# A minibinder against limonene-1,2-epoxide hydrolase

The target is limonene-1,2-epoxide hydrolase from Mycobacteriaceae.

Target sequence: MLGDEGEWVAGPPPIPVTHCAQEAVGLLEGFRANYDLTTIDVELLHIGMSNNVICTERVDHLIDSTGRRFISLPIAGIMRLADKPEADAVEVAYWRDYWDMRDFLDLPTA

Starting binder: MLSDLKNGKVPKKEAKKVAEELKKNGGRYRIDFDEYENDKEEKLMKILYMMVLVQLYPYVKNQ

In silico complex, binder last:
């Protein structure tokens, strides 16, 4: 997904920037463990592409193991695709999501 | 494909499958962590893969 050189900015500070798949997995595990995150229901609102950059507006509905939607997070996202020699695959070079950390600051943790 | 995930590659064929599901469901896609029975690290890697695939919709339409 991100390769060895890819960069994912999953959110605003203090969310750390990740630079490889292992770091991204660690960040996702943090969300899973802290909030009992079990399902992400993605709702795409507006999407477009300029050259090799994808722009999205979406809502990620985060759901725990009891089926409760504990947050619906509005996100604006940027995903830049790398140049690639292969015609059958896509490589993501940069991925940044913009959202308001305040939506999480008032949530109880699991 | 786990080896593809570790190499940072997302197959266009899988992106097309996700795009068809998104179109069918009016722009909604559900990523359920319990559908993946792998070890924890491998499961989370697949979930990241699915999160990327959902966002590739406009790329797939341009191909």
């Amino acid at each position: 997904m991100l390769g060895d050189e890819g960069e994912w900015v999953a959110g605003p500070p203090p969310i750390p920037v990740t630079h490889c798949a292992q770091e991204a997995v660690g960040l996702l595990e943090g969300f899973r463990a802290n909030y009992d995150l079990t399902t992400i229901d993605v709702e795409l609102l507006h999407i477009g592409m300029s050259n090799n950059v994808i722009c999205t507006e979406r809502v990620d509905h985060l759901i725990d193991s009891t089926g409760r939607r504990f947050i619906s997070l509005p996100i604006a996202g940027i995903m830049r695709l790398a140049d690639k020699p292969e015609a059958d695959a896509v490589e993501v070079a940069y991925w940044r999501d913009y959202w308001d950390m305040r939506d999480f600051l008032d949530l109880p943790t699991a | 494909m786990l080896s593809d995930l570790k190499n940072g590659k997302v197959p266009k064929k899988e992106a097309k499958k996700v795009a068809e599901e998104l179109k069918k469901n009016g722009g909604r896609y559900r990523i359920d962590f319990d559908e993946y029975e792998n070890d924890k690290e491998e499961k989370l890697m697949k979930i990241l893969y699915m999160m990327v695939l959902v966002q590739l919709y406009p790329y797939v339409k341009n191909q």

All structures and binding changes described here are computational predictions, not laboratory measurements.

## The third helix and the strand edge

The first step is L44->E/V54->L, both in the binder's third helix. Binder L44 rests against target V25, L28 and E29, and V54 against target V42 and L44. The variant is predicted to bind far less strongly than the starting design, which remains the incumbent. No reliable pose emerges. A carboxylate beside a hydrophobic patch and target E29 is plausibly costly, though L54 may contribute.

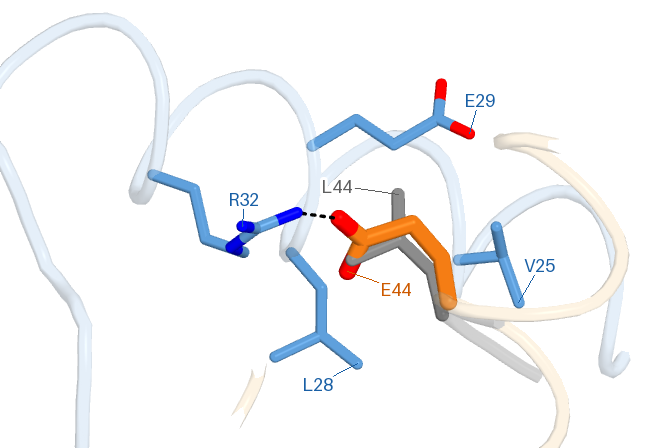
L44->E near target V25, L28, E29 and R32, with the old side chain gray, the new one orange and target residues blue. Throughout, dashed lines are the polar contacts of just the one model drawn; the text follows the consensus of the predictions, so the two can differ.

Next comes G27->I/L56->Y. Binder G27, in a loop, hydrogen-bonds backbone to backbone with target L44, while L56 touches target V90. The pair is predicted to lower affinity sharply and is dropped. The binder has no convincing placement; the tyrosine may be too bulky, or the loop may resist a beta-branched residue.

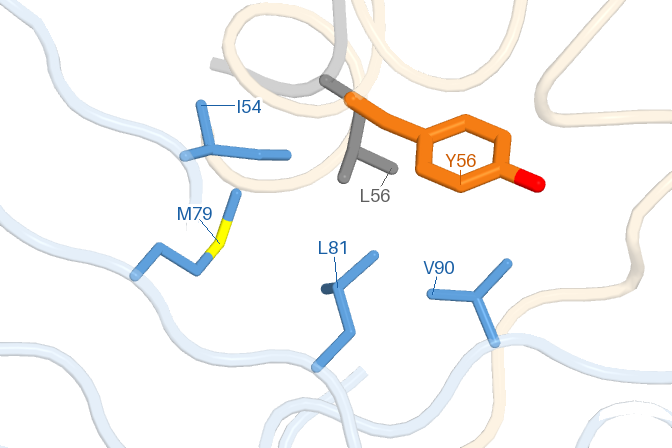
L56->Y with target I54, M79, L81 and V90.

R28->Y/L44->Y replaces a second-strand arginine, salt-bridged to target D41, and the leucine lying on target V25, L28 and E29. Compared with the incumbent, modelled affinity is essentially unchanged, and neither mutation is kept. Y28 trades the salt bridge for a hydrogen bond to target E43. Y44 retains the leucine's contacts and reaches target R32, suggesting room for a large uncharged side chain.

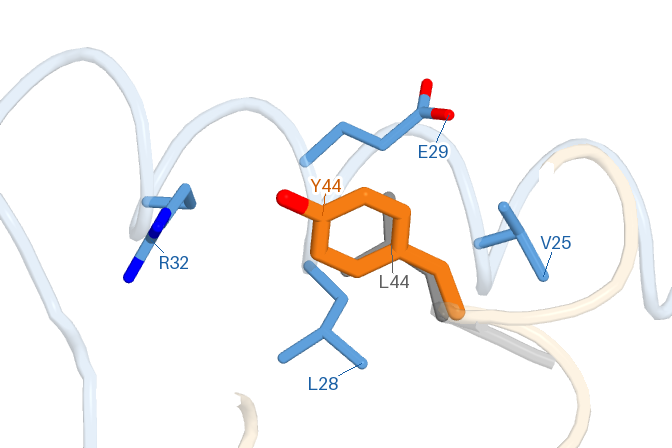
L44->Y with target V25, L28, E29 and R32.

In K46->L/P58->I, binder K46 has no lasting contact, while P58 nestles against target I47, G48 and I54. The predicted effect is a large reduction in binding, so the incumbent stands. No pose is dependable. Proline's compact ring, or the bend it imposes on the helix, may matter, but the mutations are not separated.

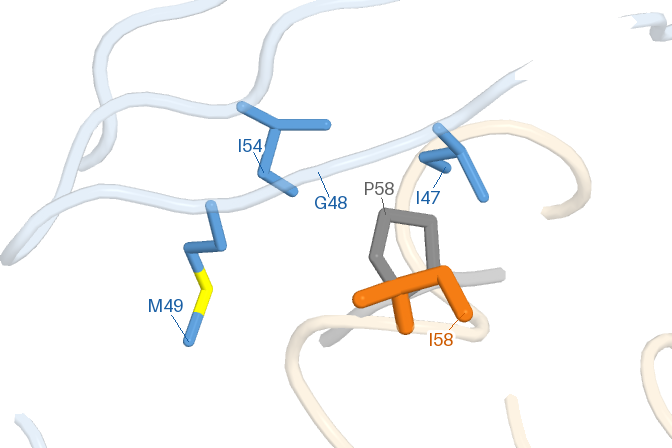
P58->I with target I47, G48, M49 and I54.

## The first strand and the loops

V10->W/K40->S alters binder V10, whose backbone pairs with target V90, and K40, which salt-bridges target E29 but lies near target R32. The variant is expected to bind about as strongly as the incumbent and is not adopted. W10 keeps the pairing and adds contact with target V92, while S40 only grazes E29. Losing an attraction and a repulsion together may roughly cancel.

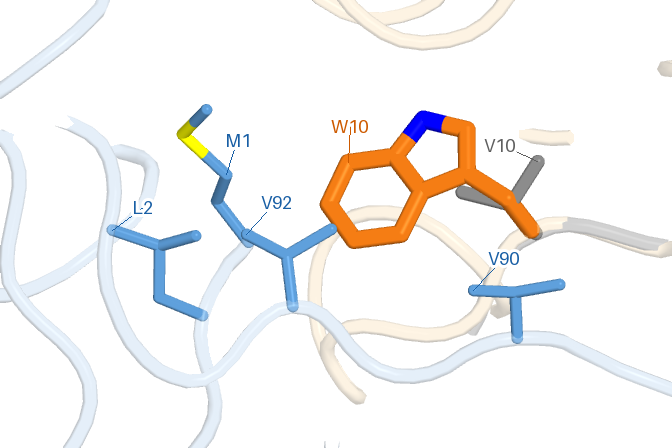
V10->W with target M1, L2, V90 and V92.

G8->Y/R28->N changes a binder glycine that brushes target M1–G3 and V90–V92, along with the arginine paired with target D41. The prediction classes it as strongly affinity-lowering, and it is discarded. With no settled pose, contacts cannot explain this. Since Y28 also gave up the salt bridge, asparagine's poor strand propensity or the combination with Y8 seems a likelier cause.

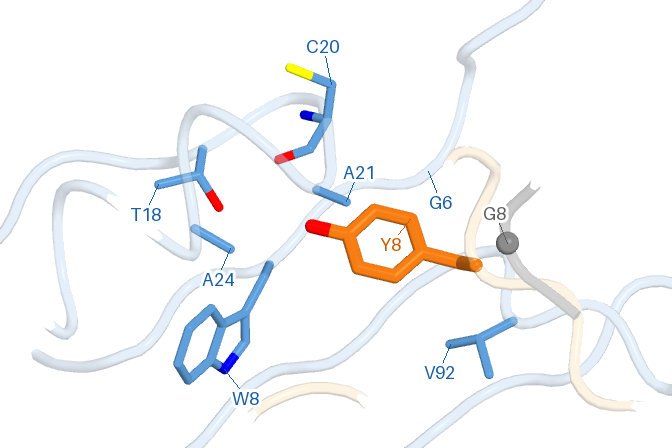
G8->Y with target G6, W8, T18, C20, A21, A24 and V92.

G27->K/V52->I involves the glycine bonded to target L44 and a third-helix valine touching target M1, M79 and W95. This binder shows a predicted gain in affinity and becomes the incumbent. K27 preserves the backbone bond, lies against target L44 and hydrogen-bonds to the backbone of target L45. I52 meets the same partners as valine, perhaps more snugly. Either could supply the gain.

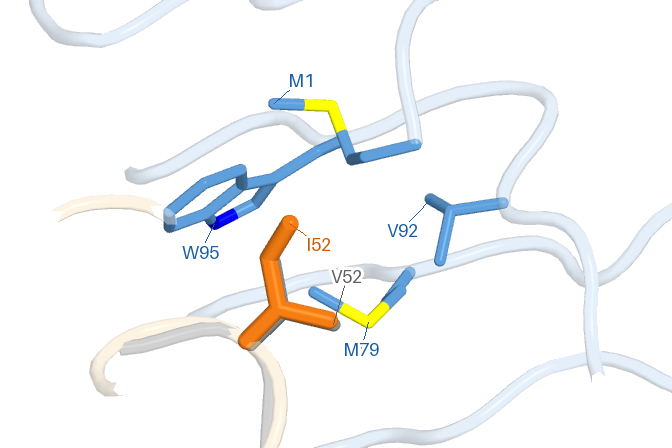
V52->I with target M1, M79, V92 and W95.

With D34->N/K61->I, binder D34 only skims target T38, and K61 has no persistent partner. The pair improves modelled binding, and both mutations are carried forward. N34 still skims T38 and I61 brushes target I47, which explains little. Elsewhere, binder Q55 gains a hydrogen bond to target W95 and contact with target R58, so the benefit may be indirect.

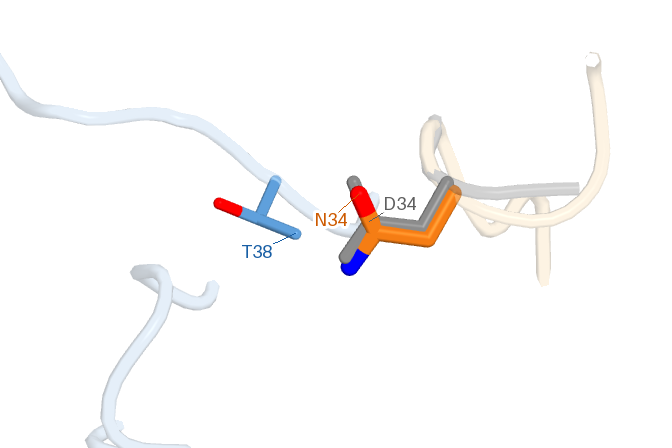
D34->N beside target T38.

## The second strand and the hydrophobic center

Y29->K/M51->L changes binder Y29, paired through its backbone with target V42, and M51, which reaches target W8, L28, I40 and W95. The variant is predicted to bind about as well as the incumbent, which stays. K29 maintains the pairing, as suits a main-chain interaction. The shorter, branched L51 retains only target I40, without evident cost here.

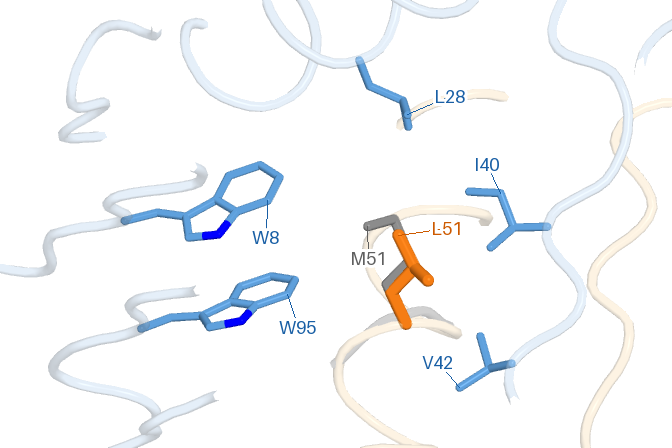
M51->L with target W8, L28, I40, V42 and W95.

E14->D/I47->V shortens binder E14, which has no regular partner, and I47, which leans on target L28. It is computed to preserve affinity and is not taken up. D14 stays clear of the target, and V47 just grazes target L28 and I40, suggesting that close packing here is dispensable.

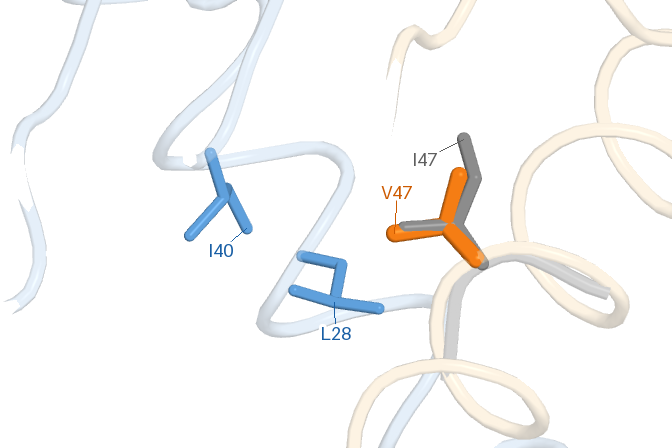
I47->V with target L28 and I40.

D39->T/M51->L combines a binder loop position lacking stable contacts with the methionine among target W8, L28, I40 and W95. The model shows a loss of affinity, and the incumbent holds. T39 finds no partner, L51 touches only I40 and W95, and binder K9 and K12 lose their links to target E86. Because L51 was tolerated alongside K29, the loss may reflect T39 or the combination.

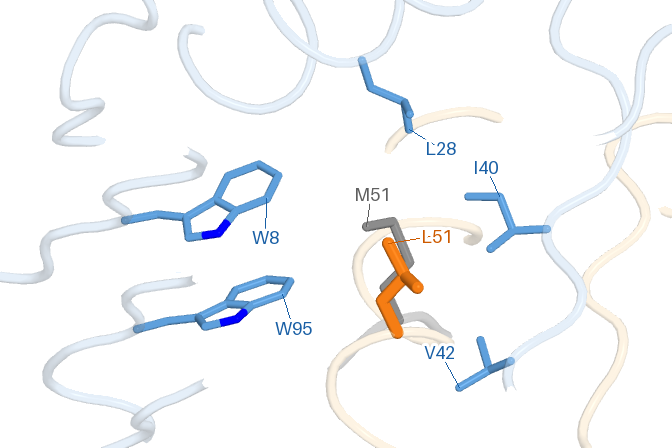
M51->L among target W8, L28, I40, V42 and W95.

R30->H/I31->M lies in the binder's second strand, where R30 touches target T39 and I31 pairs with the backbone of target I40. Its predicted effect is to reduce binding, and it is set aside. Both interactions survive, and M31 adds target V42. However, binder I47 loses target L28 and M51 loses target I40, so the longer M31 may disturb neighboring packing.

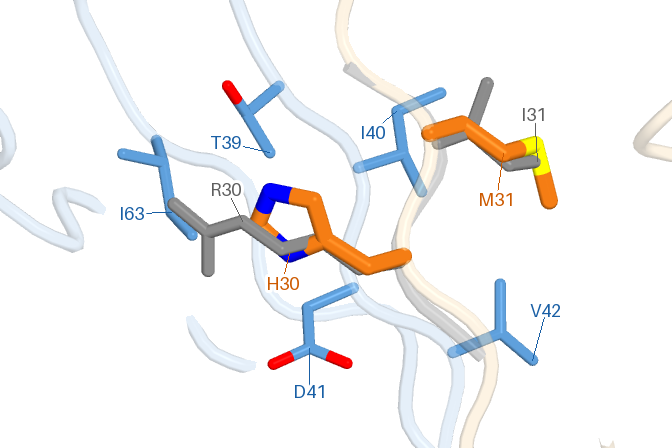
R30->H/I31->M with target T39, I40, D41, V42 and I63.

## The N-terminal segment and the rim

K6->H/G8->Y changes binder K6, which barely reaches target A21, and G8, now backbone-bonded to target V92. The variant should bind, by prediction, much like the incumbent, which is retained. H6 hydrogen-bonds to target E5 and G6; Y8 keeps the V92 bond and meets target G6 and A21. Tyrosine can therefore fit in this background, though the extra contacts bring no evident benefit.

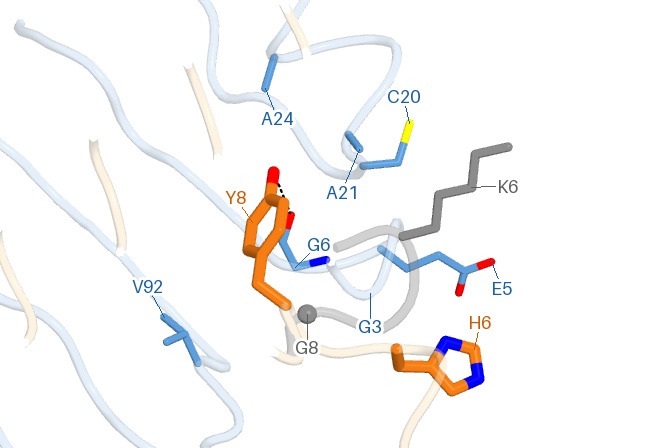
G8->Y/K6->H with target G3, E5, G6, C20, A21, A24 and V92.

K6->A/Y59->Q replaces that same lysine and a third-helix tyrosine lying on target M49, L81 and V90. It is predicted to be strongly affinity-lowering and is not kept. A6 has no steady contact, and Q59 holds M49 and L81 but loses V90. Since K6 hardly touches the target, putting a polar amide in place of a ring on this hydrophobic patch is the likelier cause.

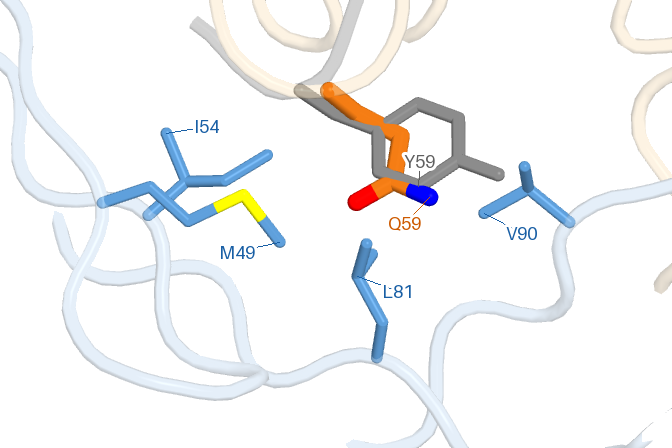
Y59->Q with target M49, I54, L81 and V90.

K27->L/Y29->F alters binder K27, which engages target L44 and L45, and Y29, paired with target V42. Modelled affinity shows no real change, so the incumbent continues. Both backbone pairings persist, while the lysine's additional contacts vanish, suggesting that they are not essential.

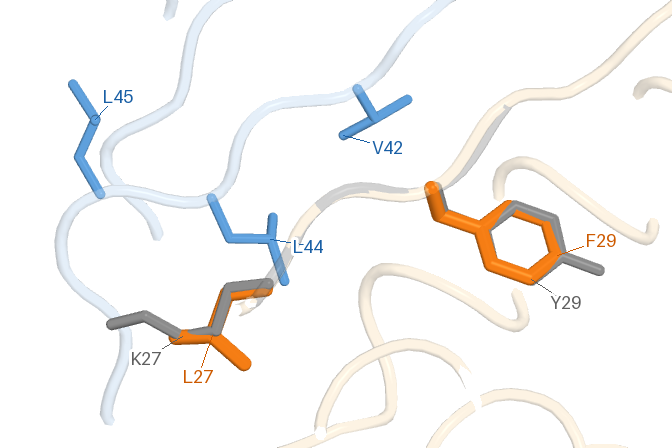
K27->L/Y29->F with target V42, L44 and L45.

K6->R/I52->V changes the lysine near target A21 and the isoleucine on target M79 and W95. It does essentially nothing to predicted binding and is left behind. R6 brushes target M1 and L2, while V52 touches M1, M79 and W95. Either beta-branched hydrophobic residue seems to serve.

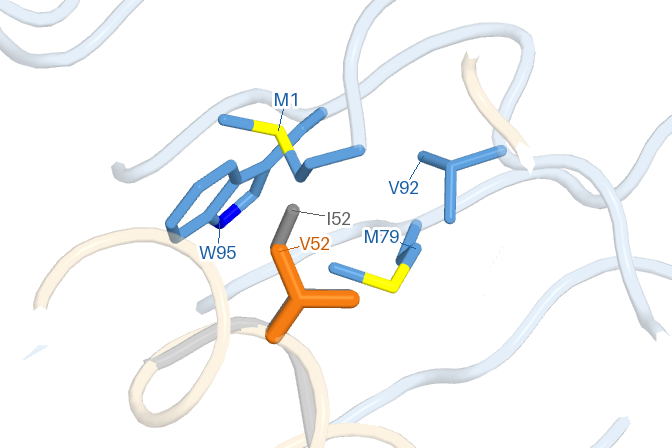
I52->V with target M1, M79, V92 and W95.

## What the target wants

The best design carries G27->K/D34->N/V52->I/K61->I. Its interface is confidently modelled, and it is predicted to bind far more strongly than the starting design.

Final binder: MLSDLKNGKVPKKEAKKVAEELKKNGKRYRIDFNEYENDKEEKLMKILYMMILVQLYPYVINQ

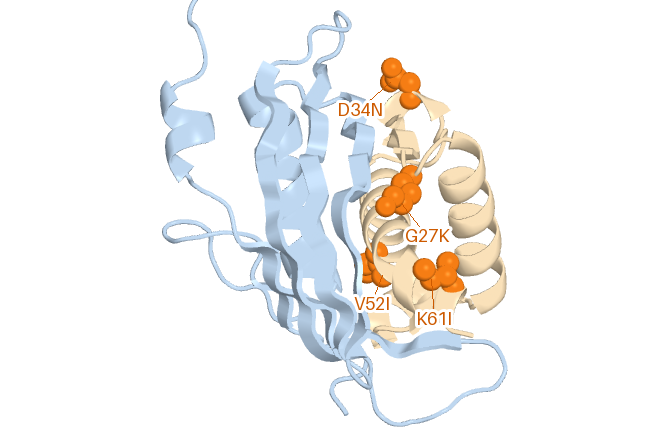
The final complex, with the target pale blue, the binder pale orange and side chains that differ from the start as orange spheres.

The predictions favor backbone pairing on both flanks: binder 27, 29, 31 and 33 along target L44, V42, I40 and T38, and binder 8, 10 and 12 along target V92, V90 and D88. Several of these positions accept different side chains, including lysine or leucine at 27 and tyrosine, phenylalanine or lysine at 29. Isoleucine remains the safer choice at 31.

Between the flanks, the models favor a largely hydrophobic helix face. Binder 44 takes leucine or tyrosine over target V25 and L28, and 52 takes valine or isoleucine against target M79 and W95. Binder L48 and M51 cover target W8 and W95, with Q55 hydrogen-bonding to target R58 and W95. Binder P58 against target I47 and I54, and Y59 on target M49, L81 and V90, look worth preserving.

The predictions argue against an acid at binder 44, a polar replacement for Y59 and loss of P58, and suggest caution with larger residues at 54 and 56, isoleucine at 27 and asparagine at 28. Every step changed a pair of residues, so these individual preferences remain inferences.